# Changing a minibinder against a Sphingobacterium DUF4252 protein

Our target was a DUF4252 domain-containing protein from Sphingobacterium.

Target sequence: MKFKIKAWLLACITLFCCSLFAQQSADNDPNVAVLKNFVHRLNDQDVASDIILSQDLLTSKNMDADMQEYLLASIDEIRINIQSKDNSKLEYISFARAGRKETNDIDLEGIDPRQVYFVRYLKRFVFAAVVQDKKIASFTLVSKGDNRAHFVFY

Starting minibinder: NRERILEIIAKFLYEHLKKLYAGKEFPPFEEFAEEAIKIMTDNGFDLRALKAIVAWLEEYIRRKAA

Every structure and change in binding you will hear about was computed, not measured.

## Glutamine in place of Asn1

With glutamine in place of the binder's Asn1, predicted engagement of the target intensified greatly, and this variant became the running best. Yet neither amide side chain, out at the tip of the chain, held a steady contact.

What moved was the whole pose. The binder's Ile5, Ile9 and Phe12 gained packing against the target's Glu77, Ser74 and Thr140, respectively. Meanwhile, its Arg4 lost a salt bridge to target Glu69, its Glu35 a hydrogen bond to Ser143, and its Ile39 a contact with Val142. Perhaps the first helix sat better, but the contacts don't tell us how one extra methylene brought that about.

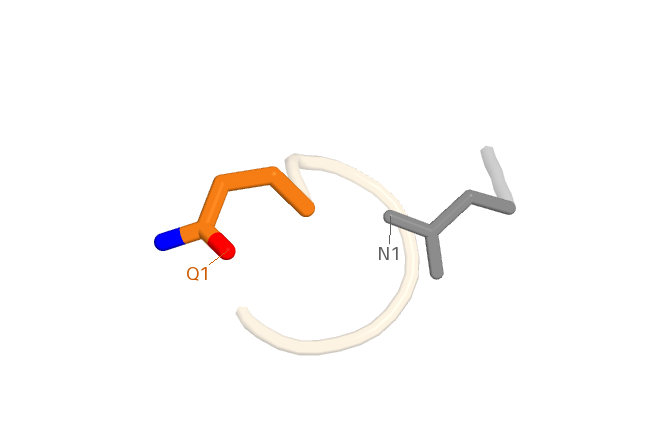
Glutamine (orange) in place of Asn1 (gray), with the old binder laid onto the new pose and no target residue (blue in these close-ups) near enough to draw. The close-ups each come from a single predicted structure, whose polar contacts are dashed; the discussion ignores those that don't recur across predictions.

## Tyrosine in place of Leu13

For tyrosine in place of Leu13, in the binder's first helix, affinity was estimated to be higher than that of the running best, and the change was carried forward. Leucine had only grazed the target's Val142. Tyrosine packed against it and hydrogen-bonded to the backbone of target Leu141, while the binder's neighboring Phe12 also reached Val142. A longer side chain with a polar tip plausibly suited this strand, which offered both a greasy surface and an available backbone.

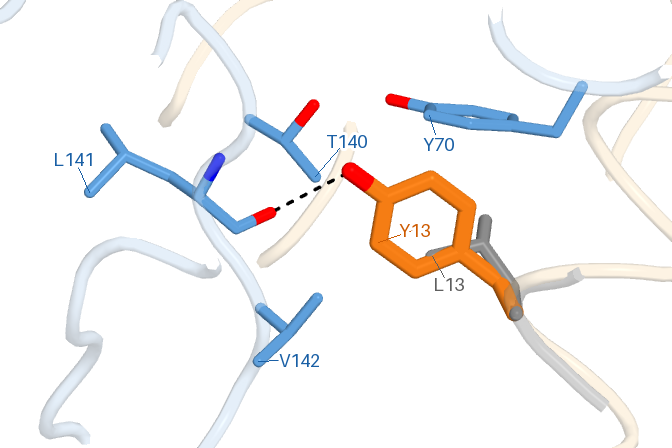
Tyrosine in place of Leu13, with the target's Tyr70, Thr140, Leu141 and Val142.

## Aspartate in place of Arg2

Benchmarked against the running best, the variant with aspartate in place of Arg2 ranked far lower for predicted binding, so arginine stayed. From the start of the first helix, it had formed a salt bridge with the target's Glu77 and leaned on Ile80. Aspartate kept neither contact. The pose shifted too, and the binder's Ile5, Tyr13 and Leu20 lost their links to target Asp76, Leu141 and Ser143. We can infer that a short, negative side chain was a poor partner for this acidic target helix.

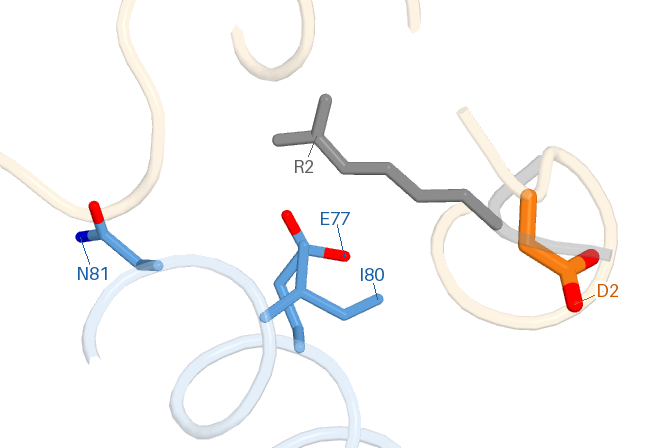
Aspartate in place of Arg2, with the target's Glu77, Ile80 and Asn81.

## Glutamate in place of Asp42

With glutamate in place of Asp42, the binder appeared in the predictions to match the running best, and the change was not kept. Neither acid at this loop position made a lasting contact with the target, so the extra length seemingly had nothing to offer.

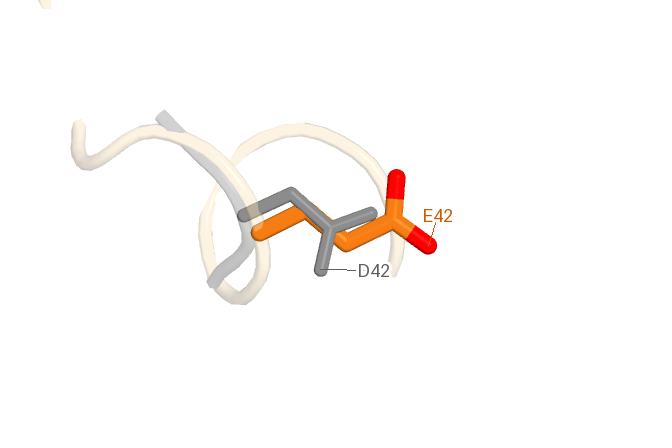
Glutamate in place of Asp42, with no target residue near enough to draw.

## Proline in place of Gly44

Proline in place of Gly44 was predicted to make the binder more potent at binding the target, and this variant took over as the running best. By this stage the loop's glycine had no steady contact, whereas the proline ring rested against the target's Glu77.

Now look at its neighbors. The binder's Asn43 gained hydrogen bonds to the backbone of target Phe125 and Val126, and its Phe45 gained packing on Ser74. In exchange, the binder's Leu6, Ile9 and Phe12 let go of target Glu77, Ser74 and Val142, respectively. Proline restricts a backbone that glycine leaves flexible, so it may have held the loop in a shape that fitted the target.

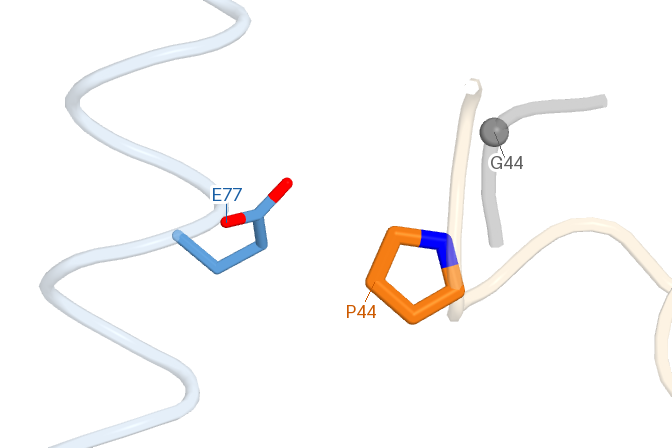
Proline in place of Gly44, with the target's Glu77 and the old binder laid onto the new pose.

## Asparagine in place of His16

With asparagine in place of His16, modelled engagement of the target persisted essentially unchanged, and histidine was retained. From the first helix, it had packed on the target's Val142 and hydrogen-bonded to the backbone of Ser143. The smaller asparagine merely brushed Val142, and the binder's Ile9 slipped off target Ala73. Apparently these contacts could be spared.

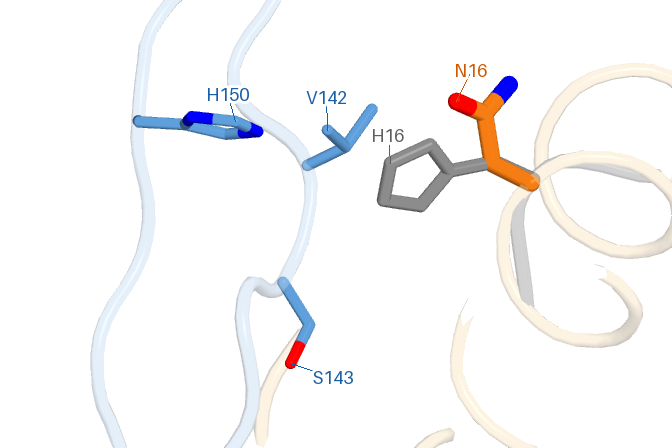
Asparagine in place of His16, with the target's Val142, Ser143 and His150.

## Arginine in place of Tyr13

Affinity with arginine in place of Tyr13 was estimated to be close to that of the running best, which kept its tyrosine. By now that ring packed on the target's Val142 without its earlier hydrogen bond. Arginine only skimmed target Leu141, and the binder's Ile9 lost contact with Ala73. So an aromatic ring did not seem essential here, though the contacts don't explain how arginine kept pace.

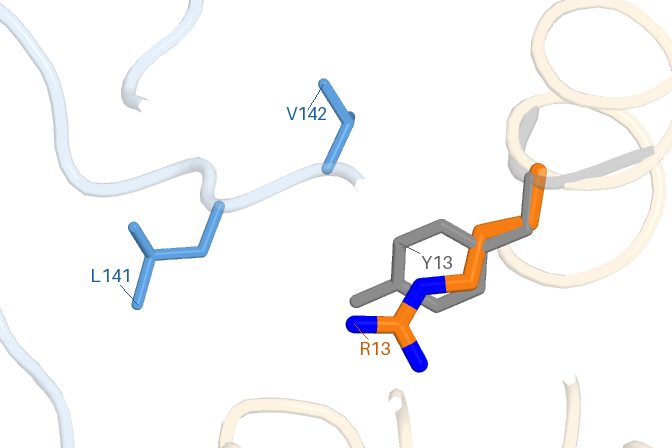
Arginine in place of Tyr13, with the target's Leu141 and Val142.

## Threonine in place of Ile5

Set against the running best, the variant with threonine in place of Ile5 ranked about equally for predicted binding and was not adopted. Isoleucine, in the first helix, had covered the target's Ala73, Asp76 and Glu77. The smaller, more polar threonine gave up Asp76, while the binder's Arg2 and Leu6 gained packing on target Glu77, perhaps making up the difference.

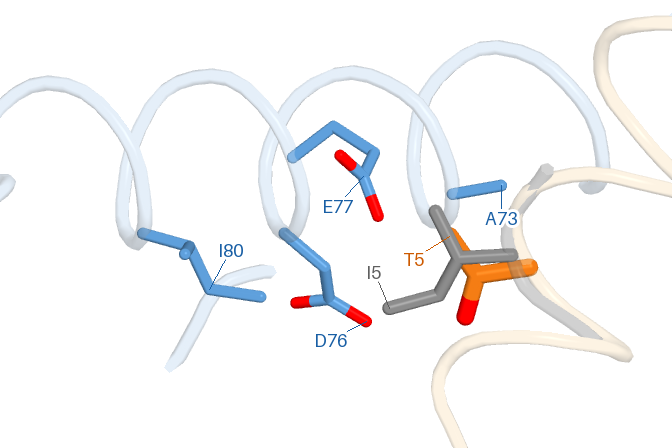
Threonine in place of Ile5, with the target's Ala73, Asp76, Glu77 and Ile80.

## Histidine in place of Tyr21

Given histidine in place of Tyr21, the modelled binder appeared to be level with the running best, so tyrosine remained. At the far end of the first helix, it had made only glancing contact with the target's Gly145. Histidine made no steady contact, and the binder's Lys51 stopped packing on target Asn147. Neither light touch seemed to count for much.

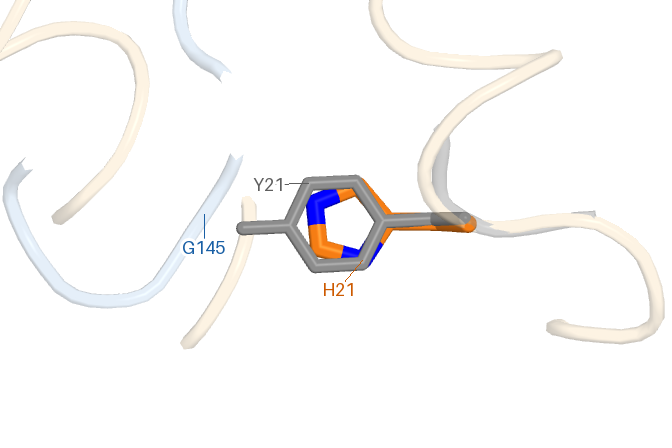
Histidine in place of Tyr21, with the target's Gly145.

## Tyrosine in place of Lys51

Tyrosine in place of Lys51 was expected to leave the binder about as potent as the running best, and it was set aside. From the third helix, lysine had packed on the target's loop residues Asp105 and Asn147 and formed a salt bridge with Asp105. Tyrosine packed on both, hydrogen-bonded to their backbones and reached target Arg148 as well. It looked like an even trade of a charge pair for hydrogen bonds and surface.

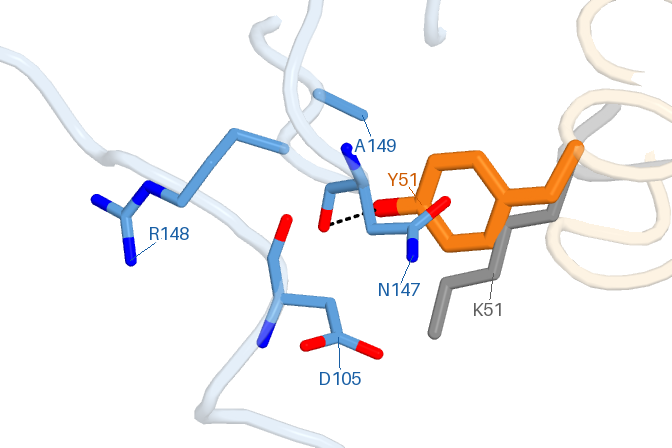
Tyrosine in place of Lys51, with the target's Asp105, Asn147, Arg148 and Ala149.

## Histidine in place of Phe45

Computed engagement of the target held steady with histidine in place of Phe45, and the running best stood. Phenylalanine had reached from the binder's loop to the target's Ser74, Glu77, Ile78, Phe127 and Phe139, a largely hydrophobic site. Histidine lost Glu77 and Phe139 but added a hydrogen bond to Ser74, which the binder's Ile9 now touched too. The polar gain may have offset the smaller ring.

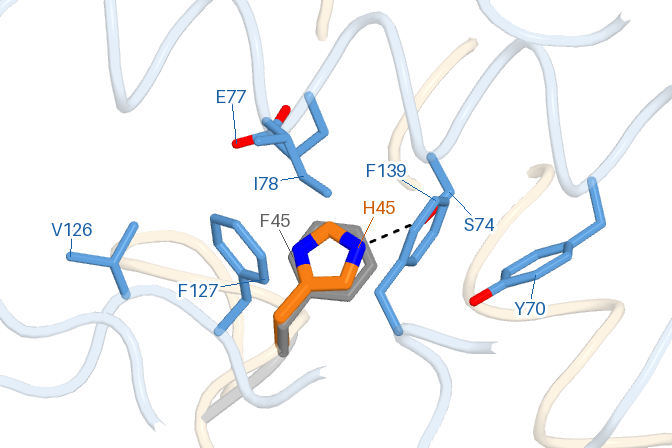
Histidine in place of Phe45, with target residues including Ser74, Ile78, Phe127 and Phe139.

## Arginine in place of Lys51

With arginine in place of Lys51, estimated affinity stayed near that of the running best, and lysine was kept. Arginine preserved the salt bridge to the target's Asp105 and the packing on Asn147, though it no longer packed on Asp105. Elsewhere, the binder's His16 lost its hydrogen bond to target Ser143. Either positive side chain seemed able to serve.

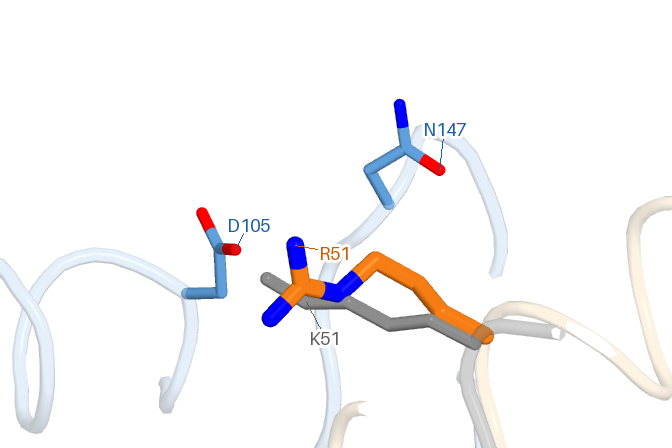
Arginine in place of Lys51, with the target's Asp105 and Asn147.

## Valine in place of Ile5

Compared with the running best, the variant with valine in place of Ile5 ranked about the same for predicted binding and went no further. Like threonine, valine kept the target's Ala73 and Glu77 and lost Asp76, while the binder's Arg2 and Leu6 packed on Glu77. All three side chains branch close to the backbone, so that shared shape may have mattered more than polarity.

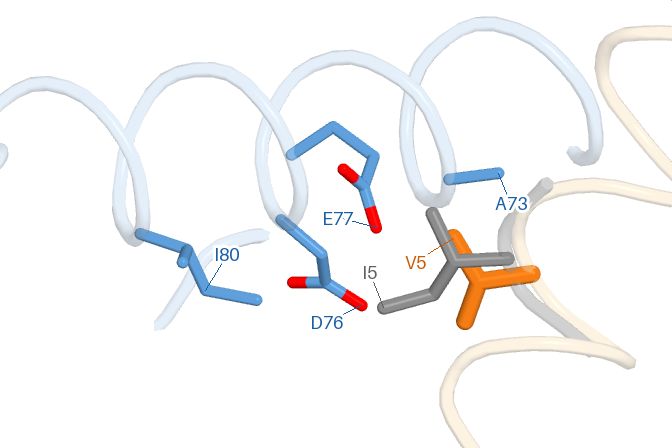
Valine in place of Ile5, with the target's Ala73, Asp76, Glu77 and Ile80.

## Tyrosine in place of Phe12

With tyrosine in place of Phe12, the binder appeared to equal the running best in the predictions, and phenylalanine stayed. Both rings extended from the first helix onto the target's Met67, Tyr70 and Thr140. The added hydroxyl made no hydrogen bond to the target, which suggests that the ring did the work.

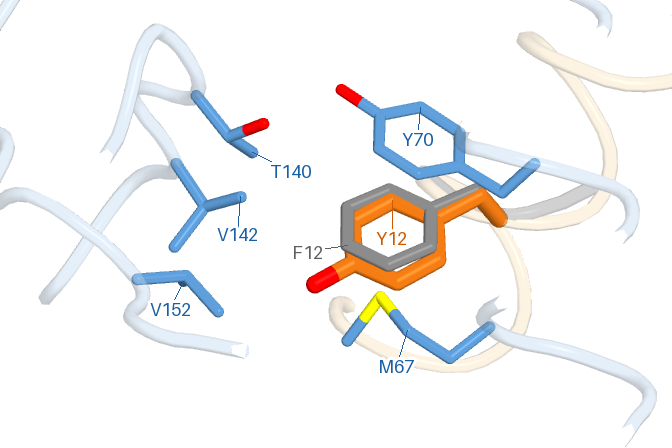
Tyrosine in place of Phe12, with target residues including Met67, Tyr70 and Thr140.

## Glutamate in place of Tyr21

Glutamate in place of Tyr21 was predicted to render the binder far less potent than the running best, and it was dropped. The complex could not be modelled with confidence, so we have no new contacts to read. Tyrosine's faint touch on the target's Gly145 hardly explains this, since histidine had lost it harmlessly. Perhaps the binder needed a ring here for its own shape, or could not accommodate a negative charge.

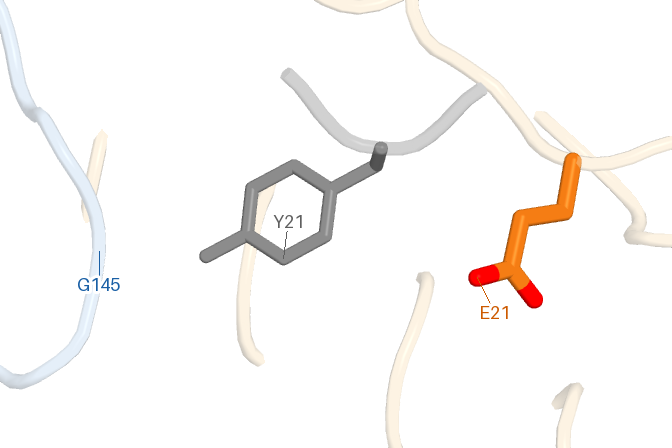
Glutamate in place of Tyr21, with the variant laid onto the earlier design's pose beside the target's Gly145.

## Isoleucine in place of Leu47

Predicted engagement of the target was much the same with isoleucine in place of Leu47, and the change was not taken up. Leucine, in the third helix, had rested on the target's Ile106. Its isomer also reached target Asp105 and Ala149, so you can see that a wider footprint need not mean tighter predicted binding.

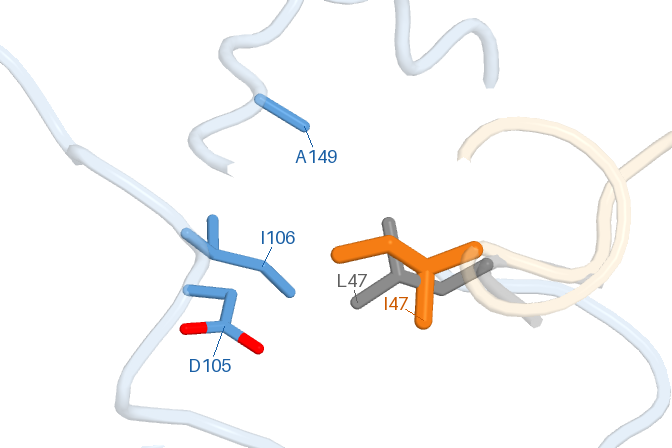
Isoleucine in place of Leu47, with the target's Asp105, Ile106 and Ala149.

## Methionine in place of Arg4

The estimated affinity with methionine in place of Arg4 was similar to that of the running best, so arginine remained. In the running best, this first-helix residue had regained its salt bridge to the target's Glu69, while neutral methionine held no steady contact. Water competes for charges at a protein's surface, which may be why this pair added so little.

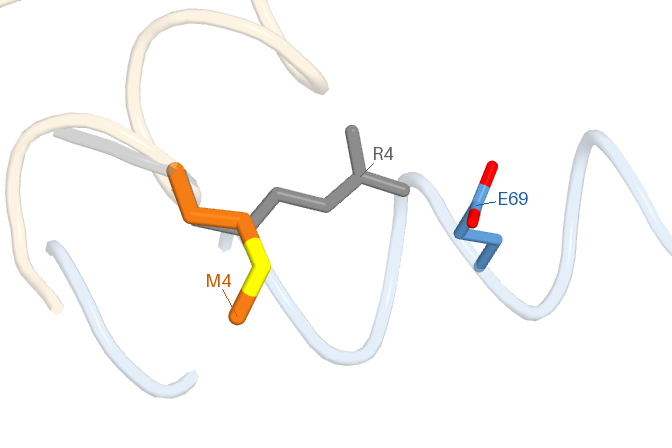
Methionine in place of Arg4, with the target's Glu69.

## Leucine in place of Lys11

Judged against the running best, the variant with leucine in place of Lys11 ranked about evenly for predicted binding and was not kept. Lysine, in the first helix, had scarcely reached the target's Asp66 and Glu69, and leucine made no lasting contact. The charge was probably too distant to contribute much.

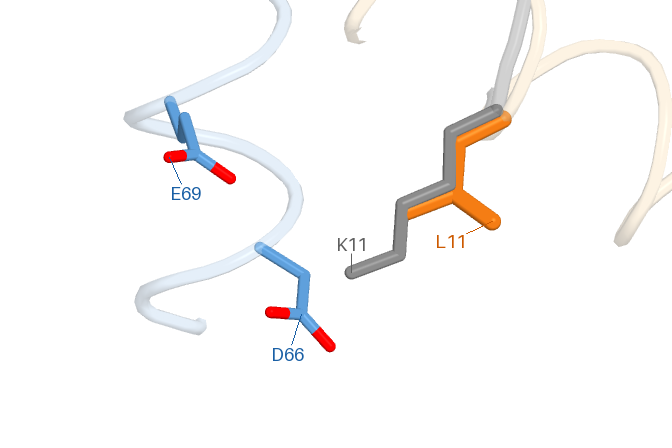
Leucine in place of Lys11, with the target's Asp66 and Glu69.

## Isoleucine in place of His16

With isoleucine in place of His16, the modelled binder appeared to match the running best, which again stood. Isoleucine kept the packing on the target's Val142 but could not reproduce histidine's hydrogen bond to Ser143. The binder's Leu20 and Lys51 also lost packing on target Ser143 and Asn147, respectively. As with asparagine, that hydrogen bond looked dispensable.

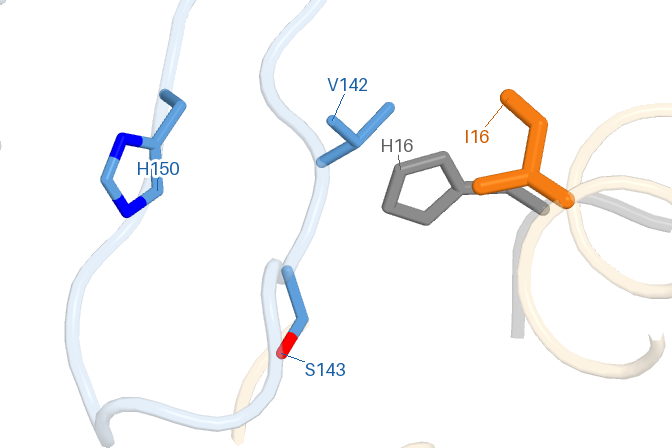
Isoleucine in place of His16, with the target's Val142, Ser143 and His150.

## What this target wants from a binder

The best design overall carried glutamine in place of Asn1, tyrosine in place of Leu13 and proline in place of Gly44. Its interface was confidently modelled, and its predicted binding was far better than that of the starting design.

Final minibinder: QRERILEIIAKFYYEHLKKLYAGKEFPPFEEFAEEAIKIMTDNPFDLRALKAIVAWLEEYIRRKAA

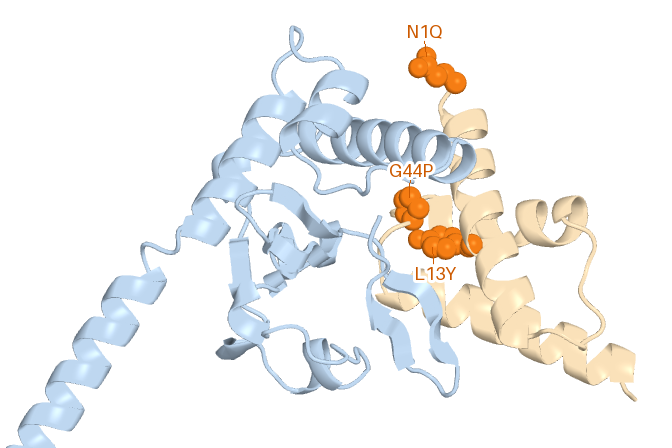
The final complex, with the target in pale blue, the binder in pale orange and the side chains that differ from the start as orange spheres.

So what did the predictions favor? Against the target's acidic helix, they favored a positive Arg2 paired with target Glu77, then branched side chains at binder positions 5, 8 and 9 around target Ala73. An aromatic ring at binder position 12 covered target Met67, Tyr70 and Thr140. At position 13, facing target Val142, they preferred tyrosine to leucine, although the similarly long arginine later did as well.

In the binder's loop, they favored proline at 44, with Asn43 bonding to the target's strand backbone and a ring at 45 against target Ile78 and Phe127. From the third helix, hydrophobic residues at 47 and 50 met target Ile106, Leu141 and Val142, while position 51 accepted either a positive charge or tyrosine beside target Asp105. Glutamine at position 1 was strongly favored, for reasons that remained unclear.

Binder positions 4, 11, 16 and 42 tolerated the changes tried, and extra contacts alone did not guarantee a gain. What the predictions told us to avoid was aspartate at position 2, facing the target's acidic helix, and glutamate in place of the ring at position 21.